The target is a bacterial HD domain-containing protein.

Target sequence: MALYRAMTFTVQDAVRIATQAHDGQLDKAGKPYIGHPVRVMNRVSGDYERMAAVLHDVIEDTPVTAEDLLAQGCPPRVVTAVVALSKEPGEPQADYIARVAADPIAVVVKRADIADNFSPPRFDVLDEATQHRLRGKYGEALRLLDVLARS

Starting binder: VSGDYINGPQFIRATRELNQVLNEIARAVRADPSLIDAMKRRLERELERLRRKHGLSPIQYRALKRAGRRRALRLDLGREKD

This is the structural model for those sequences.
């Protein structure tokens, strides 16, 4: 336990922020979207990794910004990982995965993210064309992560 | 706390309403993919309506538009998340 508990940002703080930011968002099955970030968090170990995991879609899918996270006490190291995980519109997948591969926390979270997306409750409810496309996308993403993250 | 200009009560309400509109758009496009262009136009009208209804600042409105458009793009092709 850290000696400086006052004002210390916790995994529970990250969960609160993500839950509020995703409030009202639904997944394709009509369930609350927050379930995905929480499951991704539960696939990883370590406080910073868990914070980044539960926050990983907050910048991409909500009005919350990196500056908002910093202002709420999120560690800069975690914010850096969340920014790396936030794909920009029109960004080529290879460029995005290279950015993720350069950040050790983002790598761990992205692998867990792909694993949740492939989980039967999420993947098996998609139509065949979408399944085919996502197998290709996730397969290439994992291949690139394996090659680039060794650097 | 600097989060007040983004997370004030009016902005939180606007974001919740936007999410409801996006859920409706996703359902409509899933039921009839030919509605994609009409639903994109609906999204732009709803963003402007929410700006006026909630008196959003320019910074708040940019954040709302960015979030709405990114979410719509991820929903546009039958994807809810990657």
């Amino acid at each position: 336990m850290a000696l400086y508990r006052a004002m210390t940002f916790t995994v529970q703080d990250a969960v609160r922020i993500a839950t509020q930011a995703h409030d009202g968002q639904l997944d394709k099955a009509g369930k609350p979207y927050i379930g995905h970030p929480v499951r991704v968090m539960n696939r990883v170990s370590g406080d910073y990794e868990r914070m980044a995991a539960v926050l990983h879609d907050v910048i991409e899918d909500t009005p919350v910004t990196a500056e908002d996270l910093l202002a709420q006490g999120c560690p800069p190291r975690v914010v850096t990982a969340v920014v790396a995980l936030s794909k920009e519109p029109g960004e080529p997948q290879a460029d995005y995965i290279a950015r993720v591969a350069a950040d050790p926390i983002a790598v761990v979270v992205k692998r867990a993210d792909i694993a949740d997306n492939f989980s039967p409750p999420r993947f098996d409810v998609l139509d065949e064309a979408t399944q085919h496309r996502l197998r290709g996308k996730y397969g290439e993403a994992l291949r690139l992560l394996d090659v680039l993250a060794r650097s | 706390v600097s989060g007040d200009y983004i997370n004030g009560p009016q902005f939180i309400r606007a974001t919740r309403e936007l999410n409801q509109v996006l859920n409706e758009i996703a359902r409509a496009v899933r039921a009839d993919p030919s509605l994609i262009d009409a639903m994109k136009r609906r999204l732009e009208r709803e963003l402007e309506r929410l700006r006026r209804k909630h008196g959003l600042s320019p910074i708040q409105y940019r954040a709302l538009k960015r979030a709405g458009r990114r979410r719509a793009l991820r929903l546009d092709l039958g994807r809810e998340k990657d």

Every structure and every effect on binding described here is a computational prediction rather than a measurement.

Arg16→Glu/Arg74→Asn: a worse binder, by prediction. In the starting design, Arg16 on helix 1 formed a salt bridge with the target's Asp23, while Arg74 on helix 3 paired with its Asp57, Glu60 and Asp61. The mutant could not be placed reliably on the target. Glutamate facing Asp23 may have been repelled, but the two substitutions were not separated.

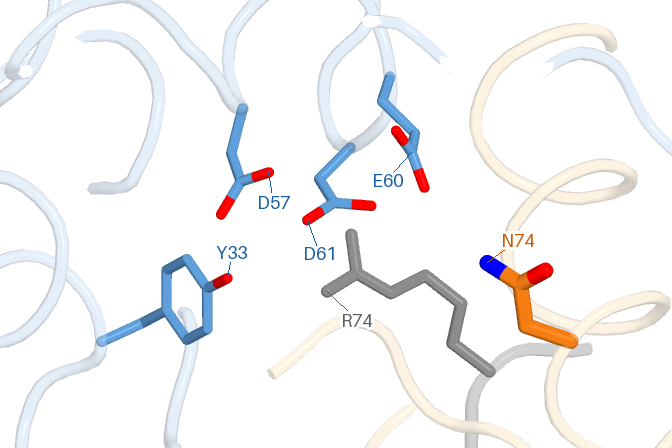
Arg74→Asn near the target's Tyr33, Asp57, Glu60 and Asp61, with the old side chain gray, the new one orange and target residues blue. Throughout, dashed lines are the polar contacts of just the one model drawn; the text goes by what most predictions agree on, which may be fewer bonds.

After Arg74→Ala, the binder likely bound much more tightly, and this mutant became the baseline. Alanine gave up the salt bridges and made no lasting contact of its own. However, the binder shifted: its Asn7 settled against the target's Gln72, its Arg16 packed against Asp23, and its Asn19 hydrogen-bonded to the backbone of Ala21. The long arginine may have prevented a better overall fit, despite its well-matched charge.

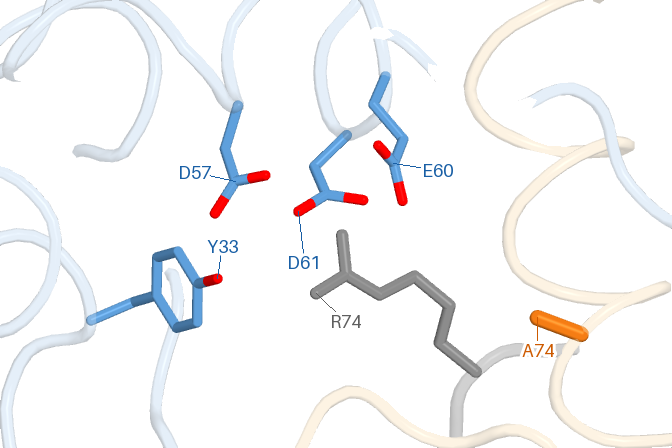
Arg74→Ala near the target's Tyr33, Asp57, Glu60 and Asp61.

Arg66→Leu sharply weakened predicted affinity for the target. From helix 3, the arginine had hydrogen-bonded to the backbone of the target's Ile59, Thr62 and Val64, and without it no convincing binding arrangement emerged. Exposed backbone carbonyls suit a hydrogen-bond donor, a role that leucine's side chain cannot fill.

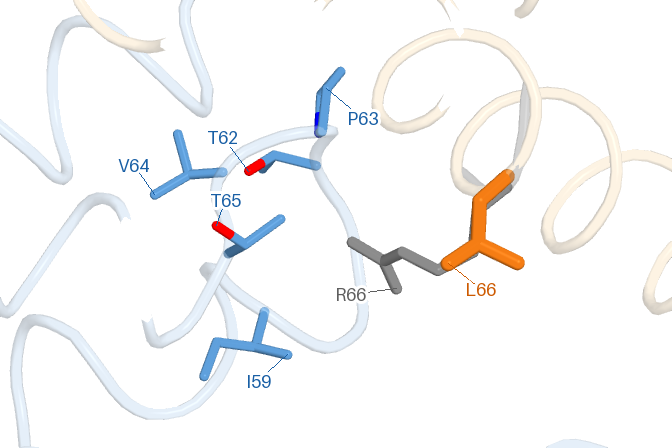
Arg66→Leu beside the target's Ile59, Thr62, Pro63, Val64 and Thr65.

When it came to Asn7→Glu/Phe11→Leu, modelled binding got much worse. Position 7, in the N-terminal loop, lost its contact with the target's Gln72, although leucine on helix 1 still rested on the target's Pro63, as phenylalanine had. The binder's Asn19 and Asn23 also lost backbone hydrogen bonds. Either an added negative charge near the target's Asp68 or a smaller cover for Pro63 could have been responsible.

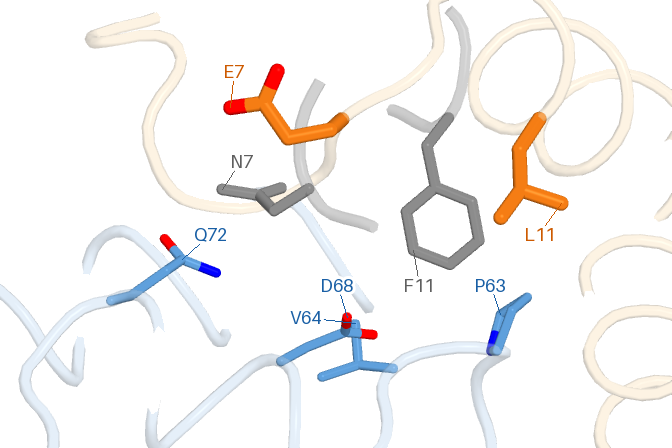
Asn7→Glu/Phe11→Leu near the target's Pro63, Val64, Asp68 and Gln72.

For Arg79→Glu, the computed verdict on binding was strongly favorable, making this the new baseline. The arginine, in the C-terminal loop, had sat close to the target's Lys87, positive beside positive. Glutamate formed a salt bridge with that lysine and a hydrogen bond to the backbone of the target's Gly90. Turning repulsion into attraction probably outweighed the loss of a salt bridge between the binder's Asp82 and the target's Lys137.

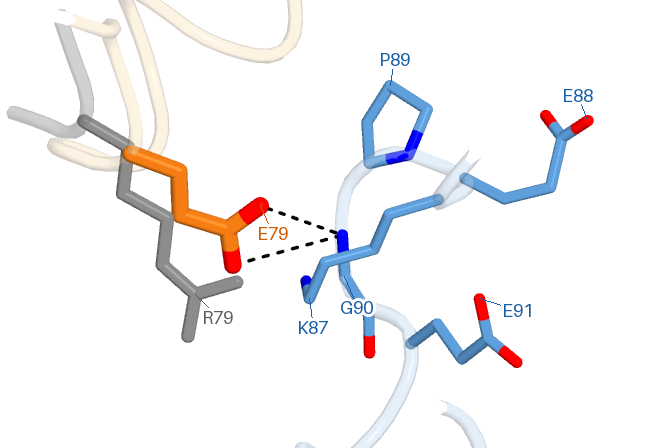
Arg79→Glu beside the target's Lys87, Glu88, Pro89, Gly90 and Glu91.

Arg27→Ala: a worse binder in the model. Neither side chain at this helix 1 position kept in touch with the target. Elsewhere, the binder's Ile12 and Arg30 lost packing against the target's Gln20 and Lys28, while its Asn19 and Asp82 gained polar contacts. That mixed exchange did not clearly explain the decline.

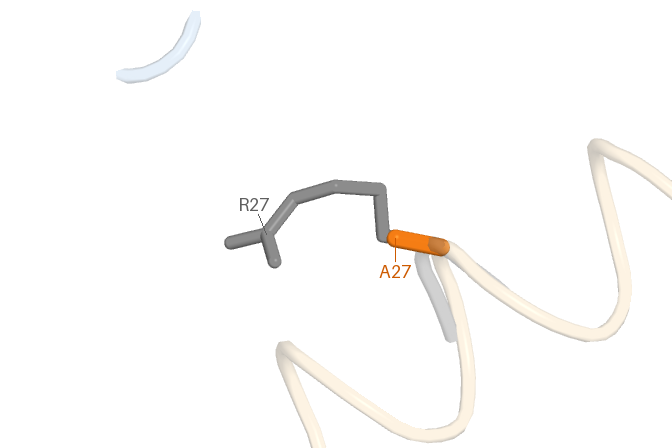
Arg27→Ala, with no target residue close enough to show.

After Arg16→Tyr/Gln20→Ile, the binder likely bound far more loosely. On helix 1, Arg16 had both packed against and formed a salt bridge with the target's Asp23, whereas the binder's Gln20 had only grazed Gly24. The mutant had no dependable placement on the target. Losing the charge pair was a plausible cause, though isoleucine may have contributed.

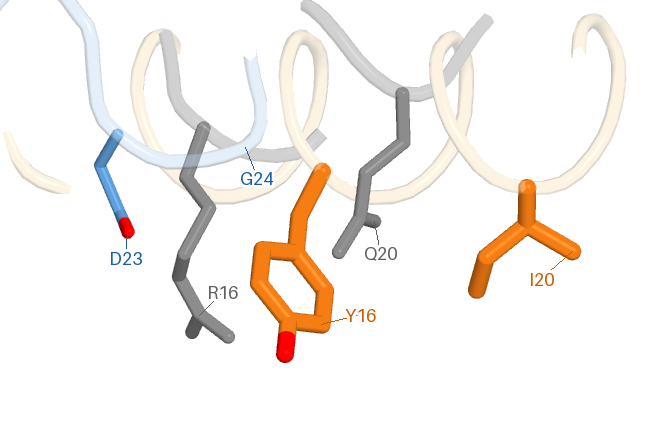
Arg16→Tyr/Gln20→Ile near the target's Asp23 and Gly24.

Ser2→Pro/Leu75→Ile improved predicted affinity, and both substitutions were carried forward. Neither position, in the N-terminal loop and helix 3 respectively, held a contact before or after. The binder's Asn7 traded packing for a hydrogen bond with the target's Gln72, and its Lys81 lost a salt bridge to Asp61. Proline might have stiffened the loop, but the contacts left the gain largely unexplained.

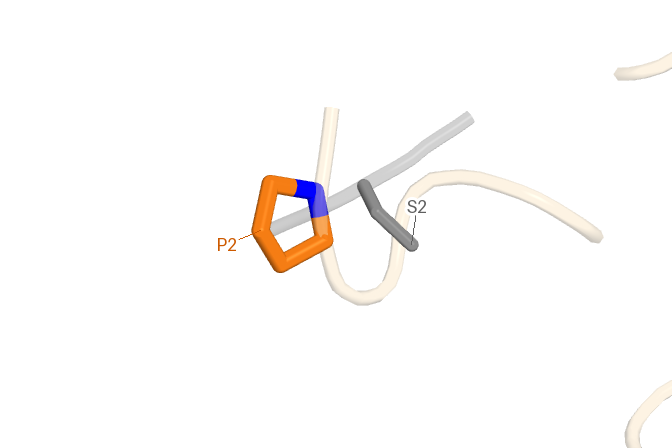
Ser2→Pro, with no target residue within drawing range.

As for Val1→Gln/Ile12→Leu, modelled binding got better, and this mutant took over as the baseline. The N-terminal residue stayed clear of the target. On helix 1, leucine packed against the target's Gln20, which isoleucine had only brushed, although the binder's Arg66 lost its hydrogen bond to Thr62. Branching farther from the backbone may have given leucine a better fit, but its effect was not isolated.

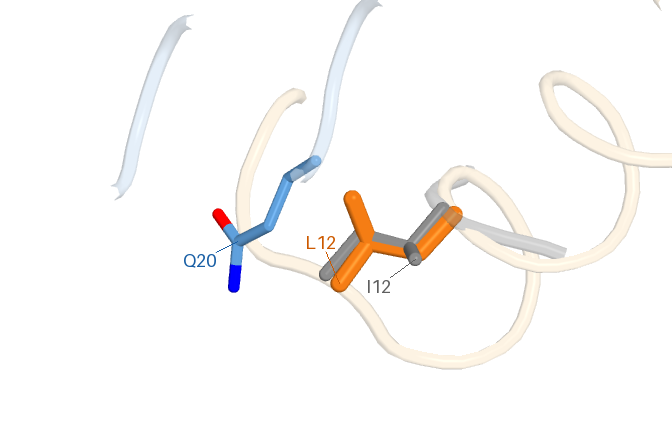
Ile12→Leu beside the target's Gln20.

Looking at Arg71→Val, the predicted verdict was strongly unfavorable. Valine on helix 3 still packed against the target's Asp61 but could not reproduce arginine's hydrogen bond to that residue's backbone. The binder's Gly3 and Tyr5 also let go of the target's Gln72 and Asp68, respectively. Packing alone was apparently a poor substitute for a long, positive donor beside this acidic patch.

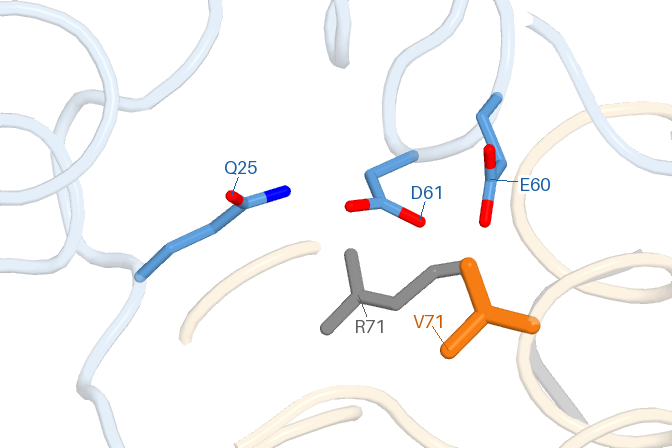
Arg71→Val near the target's Gln25, Glu60 and Asp61.

Arg16→Asp/Asp82→Tyr: a much worse binder, as computed. Aspartate replaced the salt bridge to the target's Asp23 with a pairing of like charges. At the C-terminus, where Asp82 had made a backbone hydrogen bond with the target's Lys28, tyrosine packed against Gln25, Tyr33 and Asp61 and formed new hydrogen bonds. Repulsion may have outweighed those gains. Each mutant that removed the binder's Arg16 had fared worse, though always with a second substitution present.

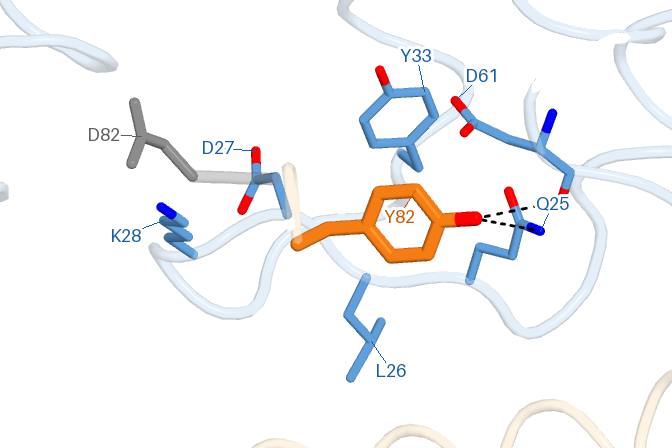
Asp82→Tyr among the target's Gln25, Leu26, Asp27, Lys28, Tyr33 and Asp61, with the old binder laid onto the new pose.

After Glu79→Gln, the binder likely bound much more loosely. Glutamine kept the hydrogen bond to the backbone of the target's Gly90 but lost the salt bridge with Lys87, and the binder's Gly3, Asn7 and Arg66 lost hydrogen bonds too. The two side chains are nearly the same shape, so this result, together with the earlier arginine, pointed to negative charge as what mattered.

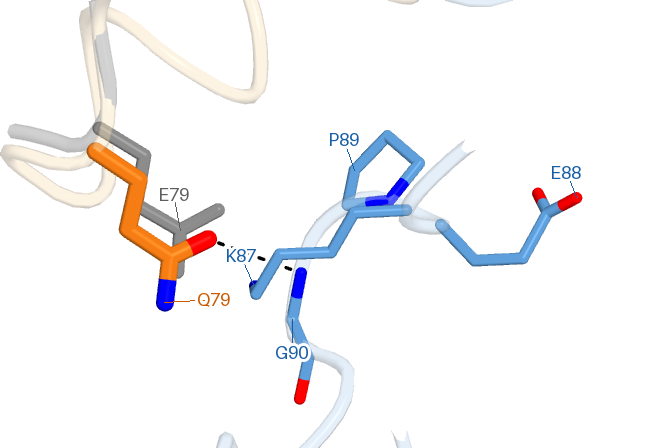
Glu79→Gln beside the target's Lys87, Glu88, Pro89 and Gly90.

Gln60→Met lowered the expected affinity for the target. This helix 3 position had no persistent contact with either side chain. The binder's Gly3 and Arg66 lost hydrogen bonds to the target's Gln72 and Pro63, but the contacts did not reveal why.

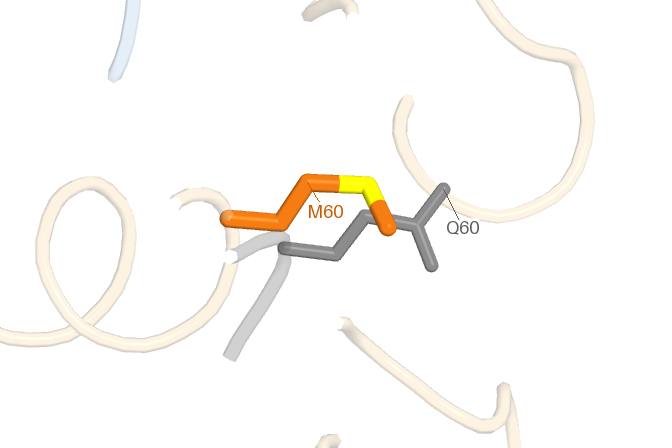
Gln60→Met, with no target residue near enough to appear.

When it came to Ile6→Leu/Asn23→Asp, predicted binding got worse. Isoleucine in the N-terminal loop had nestled against the target's Val64, Asp68 and Gln72, while leucine reached only Asp68. On helix 1, aspartate kept a hydrogen bond to the backbone of the target's Leu26 but lost the packing there and the bond to Gly24. Asparagine can both donate and accept hydrogen bonds, whereas charged aspartate only accepts. Either substitution could have mattered.

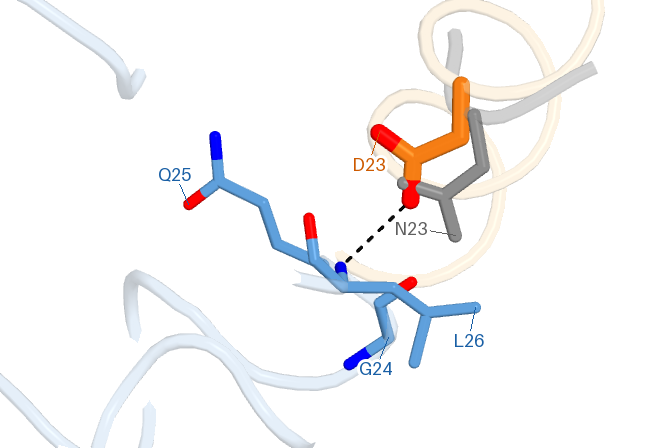
Asn23→Asp beside the target's Gly24, Gln25 and Leu26.

For Ile6→Val/Leu12→Thr, the modelled verdict was unfavorable. Valine also retained only the contact with the target's Asp68, and threonine scarcely reached the target's Gln20, where leucine had packed. Neighboring binder residues Gly3, Tyr5 and Asn7 lost hydrogen bonds. Both replacements were smaller, which may have left this end of the interface underfilled.

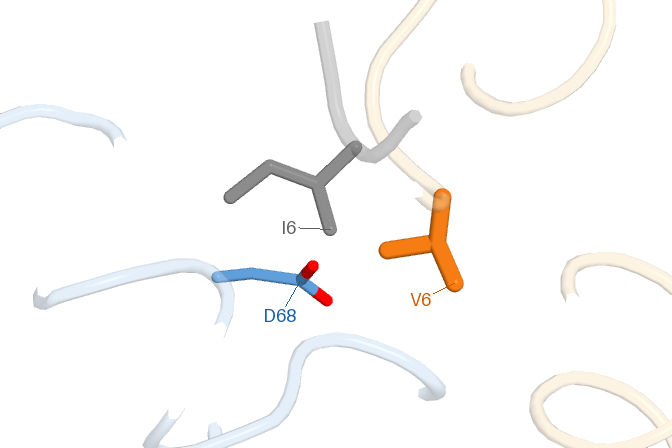
Ile6→Val near the target's Asp68, with the old binder laid onto the new pose.

Tyr5→Val/Asn19→Gln: a far worse binder, by prediction. Valine in the N-terminal loop lost tyrosine's packing and hydrogen bond with the target's Asp68. On helix 1, glutamine still touched the target's Gln25, but it bonded to the backbone of Asp61 instead of Ala21 and Asp23. The missing phenol ring, the longer amide, or both may have disturbed the fit.

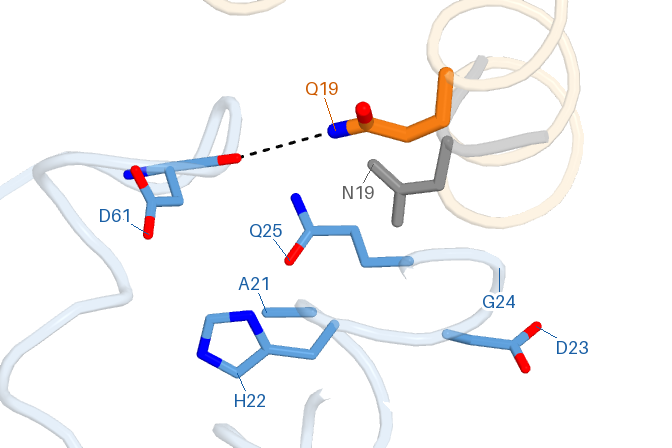
Asn19→Gln among the target's Ala21, His22, Asp23, Gly24, Gln25 and Asp61.

The best design overall carried Val1→Gln/Ser2→Pro/Ile12→Leu/Arg74→Ala/Leu75→Ile/Arg79→Glu. It was predicted to bind far better than the starting design, with a confidently modelled interface.

Final binder: QPGDYINGPQFLRATRELNQVLNEIARAVRADPSLIDAMKRRLERELERLRRKHGLSPIQYRALKRAGRRRALAIDLGEEKD

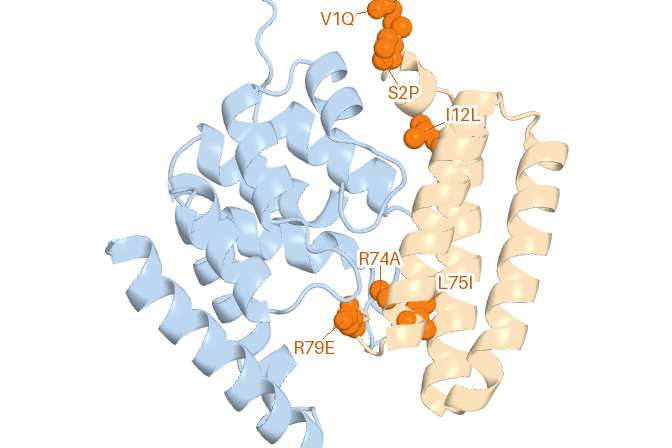
The final complex, with the target pale blue, the binder pale orange and side chains that differ from the start as orange spheres.

For this target, the predictions favored a negative charge at binder position 79, facing the target's Lys87, and arginines at 66 and 71 to donate hydrogen bonds to the target's backbone around Asp61 and Pro63. At 74 they preferred a small alanine, even at the cost of salt bridges. These preferences had the clearest support, since each came from a single substitution.

Paired substitutions suggested keeping the binder's Arg16 opposite the target's Asp23, and short amides at 19 and 23 along the target's backbone from Ala21 to Leu26. They also favored Tyr5, Ile6 and Asn7 near the target's Asp68 and Gln72, Phe11 on its Pro63, and Leu12 on its Gln20. The binder's Arg70 and Lys81 paired with acidic target residues but were never varied. The changes to avoid were like charges facing each other, hydrophobic replacements for backbone-binding arginines, and probably smaller side chains at the packing positions near the N-terminus.